Researcher: The target is antibiotic biosynthesis monooxygenase from Actinomycetes: MSLVVVATMVPKPEFRDDVIATLEDVIARVHAEDAGCEVYSLNEGPDRLVMIEKWASPEDLQAHSTSPAFQALTAALEGKMAQDMDVQILQPHPAGTPGQGQV

The starting nanobody is: QLQLQESGPGLVKPSETLSLTCTVSGGSIKVLYLFWGWIRQPPGKGLEWIGHIYYRGRTEYNPSLENRVTISVDTSKNQFSLKLSSVTAADTAVYYCARGIVLGPGVYIELVRGQGTLVTVSS

Computed backbone of the complex, before any changes:
């Protein structure tokens, strides 16, 4: 069962660029190494950063979430957030065309 | 390899509080995207989700139990716990701690389950 993740981060202003750079490094590693990763993308709002992800299975998401690289990311972000990360894990609901109606 | 181990009294008197601790070894309780849960199986019945907690403290409880349930986490000990107050014989069950994914209100997918511990409510 595929999963979609929406993770919202609100960095402290003085750490926004550092958080972006850290996320860029993690994205490269996730794309190269994490089995079952179908989408792993960073999106910017004026005061927040949003990761949108797609995983082929719950087991693949678990492996990603417990990996040493992802735990190192969690540690590197410590103290740099203005509020707790908001994480929503969702099931896909495809509709319309395959290219436009699903992540 | 991650291991989850339940501990606590196996016998609880009616009207008292059932208290269990889950000790997490072989991995950290501080994980993003995953939730720590309690589930139970009364004799001859199916599994019932009790509730879950995120390592930073956010909780969600089964509405049928929420008046009586508290789940807490102690990241310094790599543990999380269950308290169920005002127990009756209906609370006799095998209790399991778990790690899993939350898809929405009351929708918990366990991925790792502990060994389970029988708790009997009896005078």
């Amino acid at each position: 069962m595929s999963l979609v993740v929406v993770a919202t981060m609100v960095p402290k202003p003085e750490f926004r660029d550092d958080v972006i750079a850290t996320l860029e490094d993690v994205i490269a590693r996730v794309h190269a190494e994490d089995a079952g990763c179908e989408v792993y993308s960073l999106n910017e709002g004026p005061d927040r950063l949003v990761m949108i992800e797609k995983w082929a299975s719950p087991e693949d998401l678990q492996a990603h979430s417990t990996s040493p690289a992802f735990q190192a990311l969690t540690a590197a972000l410590e103290g740099k957030m203005a509020q707790d990360m908001d994480v929503q894990i969702l099931q896909p609901h495809p509709a319309g065309t395959p290219g436009q109606g699903q992540v | 390899q991650l291991q989850l181990q339940e501990s606590g009294p196996g016998l609880v008197k009616p009207s008292e509080t059932l208290s269990l601790t889950c000790t997490v070894s072989g991995g950290s309780i501080k994980v993003l995207y995953l939730f720590w849960g309690w589930i139970r199986q009364p004799p001859g019945k199916g599994l019932e989700w009790i509730g879950h907690i995120y390592y930073r403290g956010r909780t969600e409880y089964n509405p049928s139990l929420e008046n009586r349930v508290t789940i807490s986490v102690d990241t310094s000990k790599n543990q999380f716990s269950l308290k169920l107050s005002s127990v009756t014989a209906a609370d006799t069950a095998v209790y399991y701690c778990a790690r899993g994914i939350v898809l929405g209100p009351g929708v918990y997918i366990e991925l790792v389950r502990g060994q389970g511990t029988l708790v009997t409510v009896s005078s």

Where do they meet?

Modeller: All structures and outcomes here are computed predictions, not assay measurements. The nanobody covers a site where target helices carrying L61, Q62, S65 and F70 meet strands carrying V5, E53, V87 and I89. Numbering runs sequentially along each chain, without an antibody scheme.

In the binder's CDR1, Y33 reaches between helix and strands and hydrogen-bonds to target E53, flanked by L32 and L34. CDR2's R56 forms a salt bridge with target D84. CDR3's R99 hydrogen-bonds to target Q62, while the same loop supplies hydrophobic contacts through I101, L103, I109 and L111.

Researcher: Call the best design at each point the parent sequence. What does L32→I in CDR1 with Y54→N in CDR2 do?

Modeller: The variant ranks about level with the parent sequence. Isoleucine keeps leucine's contacts with target F70 and M85 but loses T74. Neither residue at binder position 54 makes lasting contact. The pair is not kept.

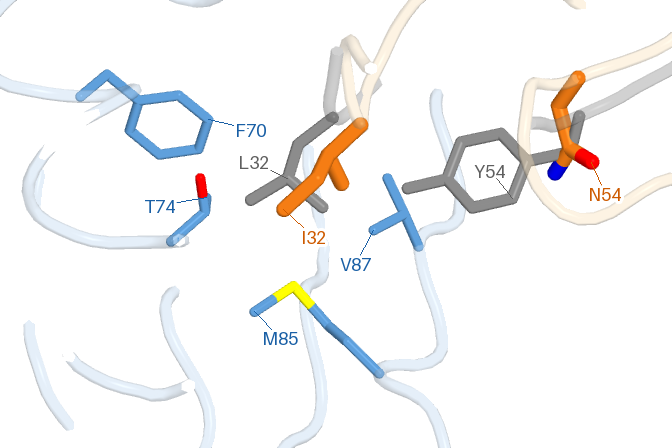
The L32→I, Y54→N variant near target F70, T74, M85 and V87, with old side chains gray, new ones orange and target residues blue. Only one of the repeated predictions is pictured each time, with dashes for its possible hydrogen bonds; only those that persist from model to model count as bonds in the text.

Researcher: And I101→M in CDR3?

Modeller: It ranks lower. Isoleucine sits against target P58, L61 and I89, whereas the methionine variant cannot be placed reliably. A longer, more flexible chain may fit this hydrophobic patch less well than a compact, branched one.

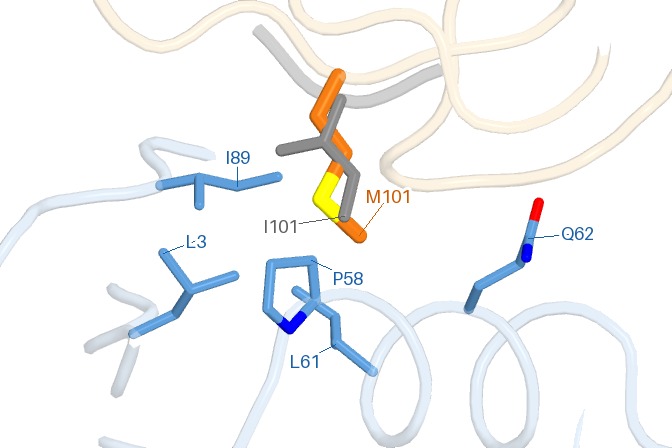
I101→M beside target L3, P58, L61, Q62 and I89.

Researcher: What about L34→I in CDR1, together with Y54→N?

Modeller: That variant is predicted to bind much more weakly. Binder L34 lies against target Q62 and S65, and no dependable arrangement emerges after the mutations. Branching closer to the backbone might disturb that fit, although Y54→N could share the blame.

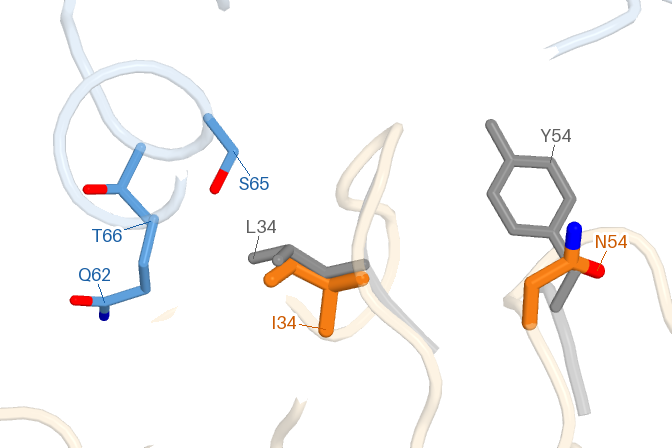
The L34→I, Y54→N variant with target Q62, S65 and T66.

Researcher: Suppose Y33→W, R58→V, I101→F and V112→N come together, spanning all three loops.

Modeller: The modelled interface deteriorates sharply, leaving the binder's position uncertain. Binder Y33 and I101 both nestle against target L61, so larger rings could crowd the site, and tryptophan lacks tyrosine's hydroxyl for target E53. Binder R58 has no stable contact to lose, and V112 only grazes target Q62. No single mutation can be held responsible.

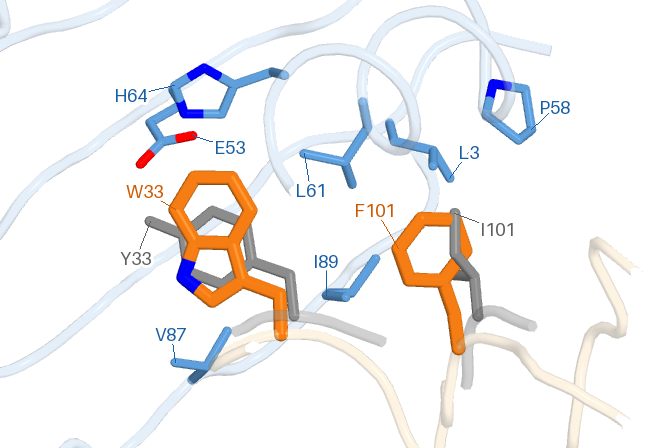
Y33→W and I101→F among target L3, E53, P58, L61, H64, V87 and I89.

Researcher: How does T59→A in CDR2 fare?

Modeller: The ranking is essentially unchanged. Neither threonine nor alanine engages the target consistently, so the hydroxyl appears dispensable. The starting design remains the parent sequence.

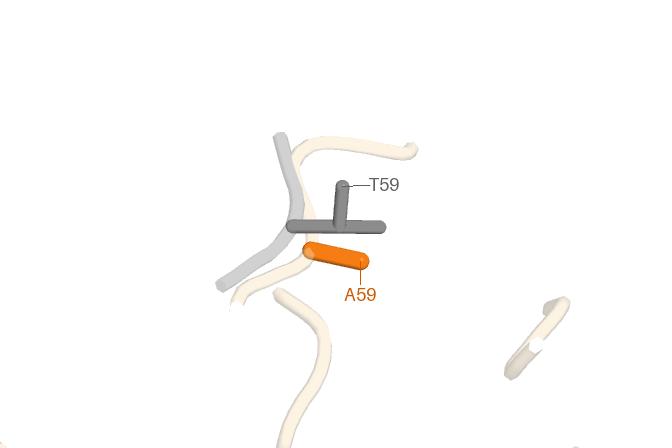
T59→A, with no target residue near enough to draw.

Researcher: What about L32→I alone?

Modeller: It ranks higher and becomes the parent sequence. Isoleucine meets target F70, T74 and M85, just as leucine does, while neighbouring binder Y33 gains contact with target H64. The different branching may help seat the loop while preserving its hydrophobic character. The comparison also suggests that Y54→N offsets this benefit in the earlier pair.

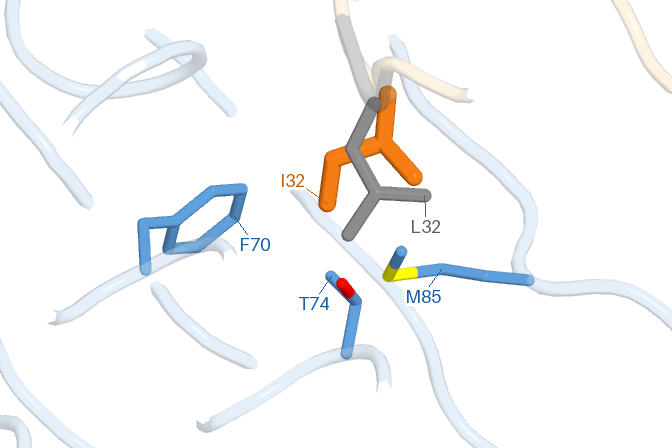
L32→I against target F70, T74 and M85.

Researcher: What happens with G104→A in CDR3?

Modeller: Predicted binding weakens. Neither glycine nor alanine holds a contact here, but adjacent binder L103 gives up target I89 and settles against M1. The added methyl group may alter the backbone shape this loop prefers.

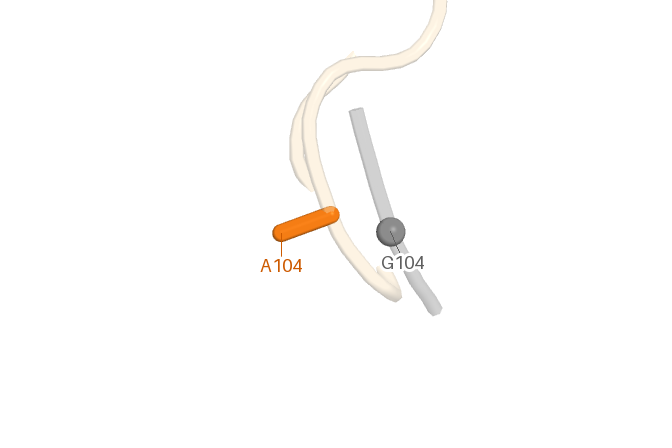
G104→A, with no target residue within drawing range.

Researcher: And I101→V?

Modeller: This variant ranks lower. Valine, one carbon smaller, retains target I89 but loses P58 and L61, suggesting that it is too short to bridge strand and helix. Elsewhere, binder I32 loses target M85, binder L103 trades target I89 for M1, and binder L111 picks up target E59.

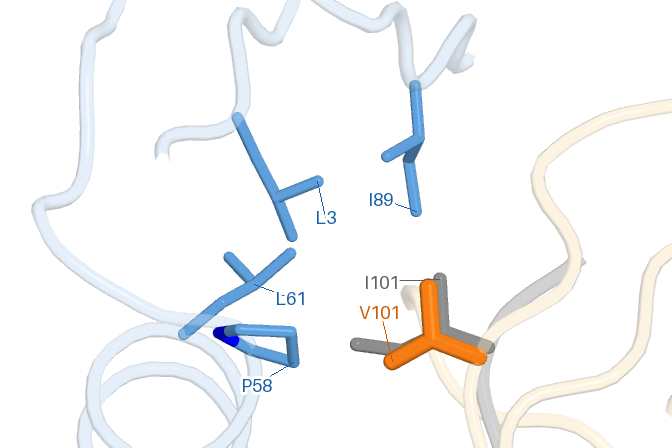
I101→V near target L3, P58, L61 and I89.

Researcher: How about R99→S with L111→M, both in CDR3?

Modeller: Much weaker binding is predicted, with no trustworthy placement. In the parent sequence, R99 hydrogen-bonds to target Q62, and binder L111 leans on target P58 and Q62. Serine is probably too short to keep that bond, but its effect cannot be separated from methionine's.

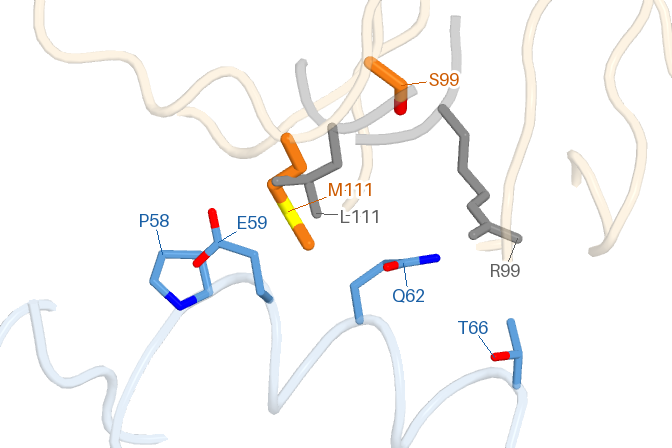
R99→S and L111→M with target P58, E59, Q62 and T66.

Researcher: What does Y33→D do?

Modeller: It ranks far lower. The tyrosine contacts target V5, A7, L61, H64, S65, F70 and V87, besides hydrogen-bonding to E53. The variant's geometry is uncertain, but aspartate would presumably leave much of that space empty and bring a negative charge near the target's glutamate.

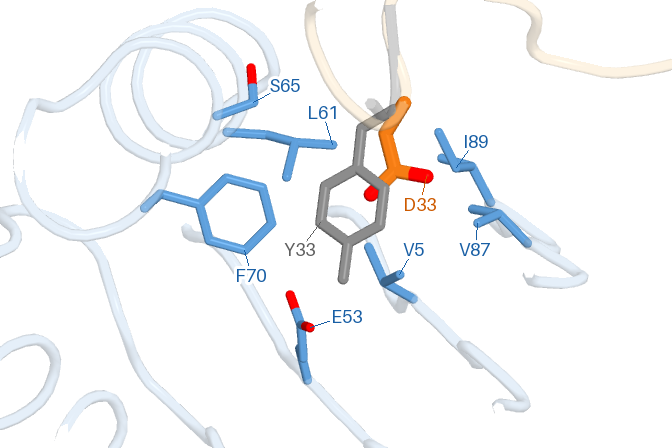
Y33→D overlaid on the parent sequence's pose, with target V5, E53, L61, S65, F70, V87 and I89.

Researcher: And I32→F with V107→I in CDR3?

Modeller: The modelled interface deteriorates. Phenylalanine still touches target F70, T74 and M85, and binder L103 gains target M1. Binder position 107 has no persistent contact either way. The contacts do not explain the decline, though the ring might fit the same surface less comfortably.

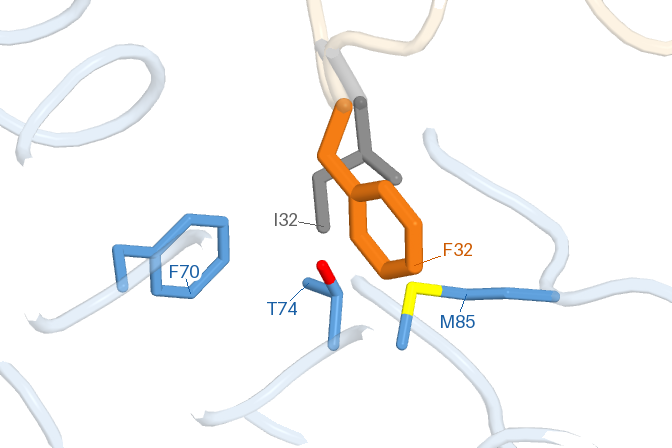
I32→F beside target F70, T74 and M85.

Researcher: What comes of V31→S and L34→T in CDR1?

Modeller: The variant ranks much lower and has no convincing docked arrangement. Binder V31 only brushes target S65, T66 and Q71, while binder L34 rests on target Q62 and S65. Even polar helix residues offer carbon surfaces, which smaller, more polar replacements may cover poorly. Neither mutation is isolated here.

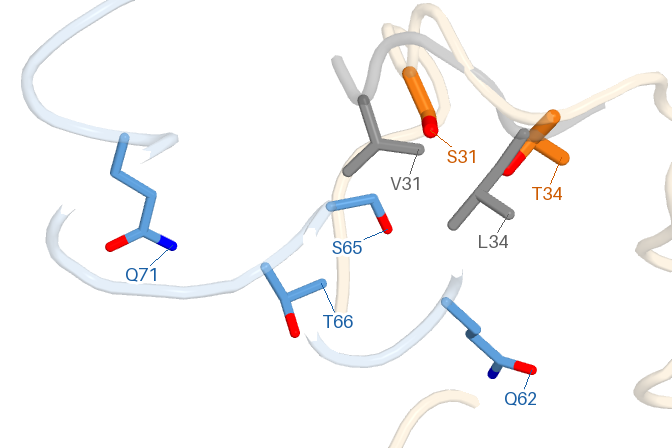
V31→S and L34→T alongside target Q62, S65, T66 and Q71.

Researcher: Consider K30→R in CDR1 with G104→A, P105→L and Y108→F in CDR3.

Modeller: This combination is predicted to bind more tightly, and all four mutations enter the parent sequence. Binder A104 now makes a backbone-to-backbone hydrogen bond with target I89, and binder L111 gains target E59. Position 30 loses its glancing contact with target Q71, while positions 105 and 108 remain without firm partners.

Since G104→A alone ranks lower, context evidently matters. Removing the neighbouring proline may free the backbone to meet the target strand, but that is an inference.

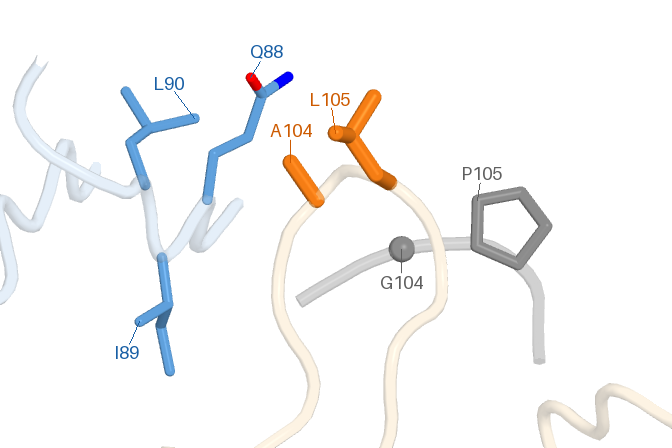
G104→A and P105→L next to target Q88, I89 and L90.

Researcher: What about Y55→F in CDR2?

Modeller: Predicted binding stays about the same. Neither ring has a lasting target contact, which may be why removing the hydroxyl matters little. The mutation is not carried forward.

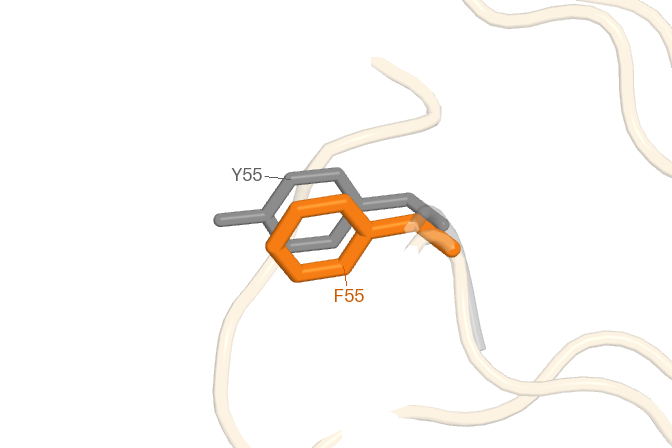
Y55→F, with no target residue close enough to show.

Researcher: And R30→K, V31→T, I32→L and A104→G together?

Modeller: They rank lower. Binder position 30 stays disengaged, and T31 loses valine's light touch on target T66 and Q71. Leucine keeps target F70 and T74 and adds M85. Binder I101 exchanges target L61 for L3, and binder L103 loses target Q91. Glycine retains the backbone bond to target I89, so that bond does not require alanine. The decline cannot be assigned to one mutation.

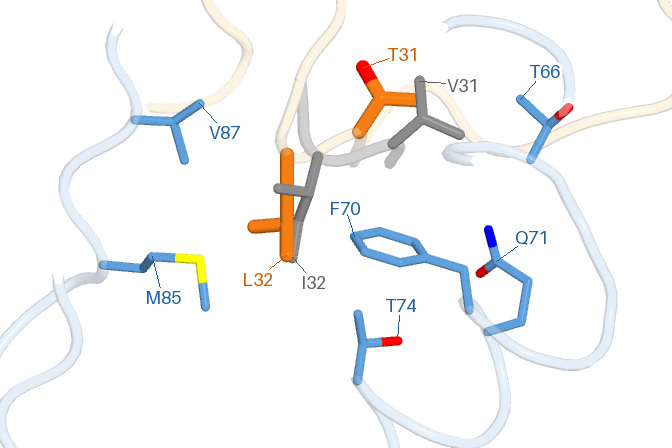
I32→L and V31→T with target T66, F70, Q71, T74, M85 and V87.

Researcher: How do R99→K and L103→Y in CDR3 fare?

Modeller: The modelled interface deteriorates greatly, and no reliable complex emerges. Lysine keeps arginine's charge but may not reproduce its hydrogen bond to target Q62. Tyrosine may be too bulky where leucine meets target M1, I89 and Q91. Either or both could account for the loss.

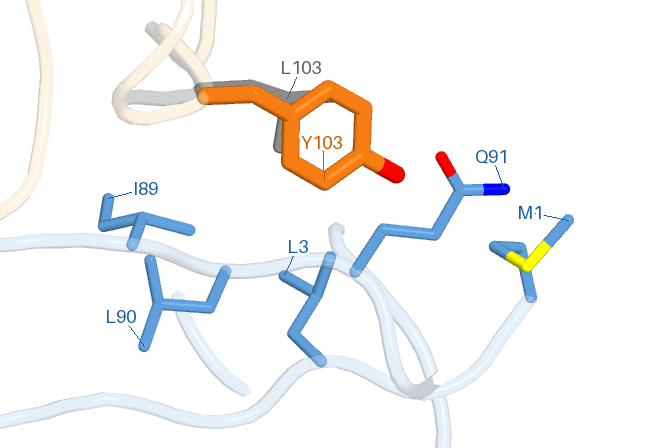
L103→Y near target M1, L3, I89, L90 and Q91.

Researcher: What about F35→N in CDR1 with V107→N in CDR3?

Modeller: The modelled interface improves, and both mutations are kept. Neither position makes sustained target contact before or after, though binder I101 gains target L3. These polar replacements may influence the loops indirectly, but the contacts leave the cause unclear.

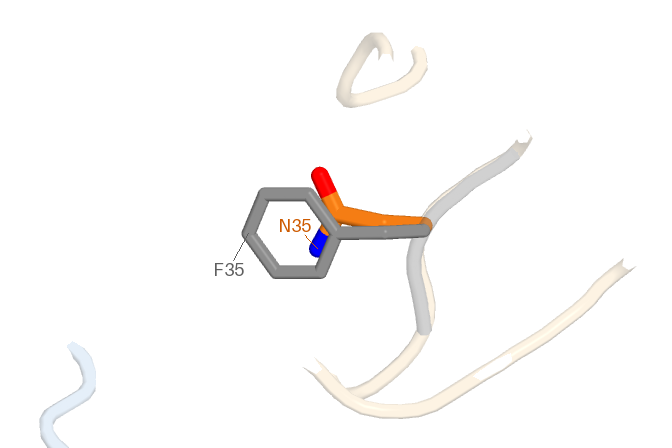
F35→N, with no target residue near enough to include.

Researcher: Which design ranks highest overall?

Modeller: The one carrying K30→R, L32→I, F35→N, G104→A, P105→L, V107→N and Y108→F. It ranks far higher than the start, and its interface is predicted with confidence.

Its sequence is: QLQLQESGPGLVKPSETLSLTCTVSGGSIRVIYLNWGWIRQPPGKGLEWIGHIYYRGRTEYNPSLENRVTISVDTSKNQFSLKLSSVTAADTAVYYCARGIVLALGNFIELVRGQGTLVTVSS

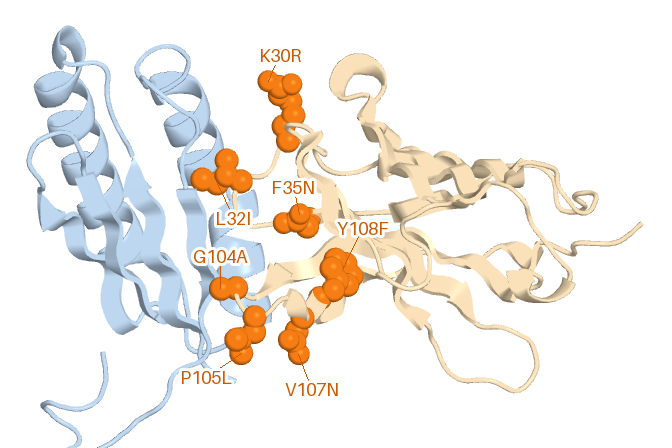
The whole final complex, with the target pale blue, the binder pale orange and side chains that differ from the start as orange spheres.

Researcher: What does this target want from a binder?

Modeller: The predictions favor tyrosine at binder position 33, filling the space between helix and strands and hydrogen-bonding to target E53. They favor isoleucine at 32, against target F70, T74 and M85, and at 101, spanning target L3, P58, L61 and I89.

The highest-ranked design also keeps arginine at 99 for target Q62 and leucines at 34, 103 and 111, although the evidence for these comes from combined mutations. Its backbone at 104 bonds to target I89, apparently helped by the surrounding loop. Binder R56's salt bridge to target D84 and binder I109's contact with target M1 persist, but no variant probes them.

The predictions argue against aspartate at 33 and against valine or methionine at 101. Less directly, they disfavor tryptophan at 33, aromatic rings at 32, 101 or 103, branching next to the backbone at 34, and shorter substitutes for arginine at 99.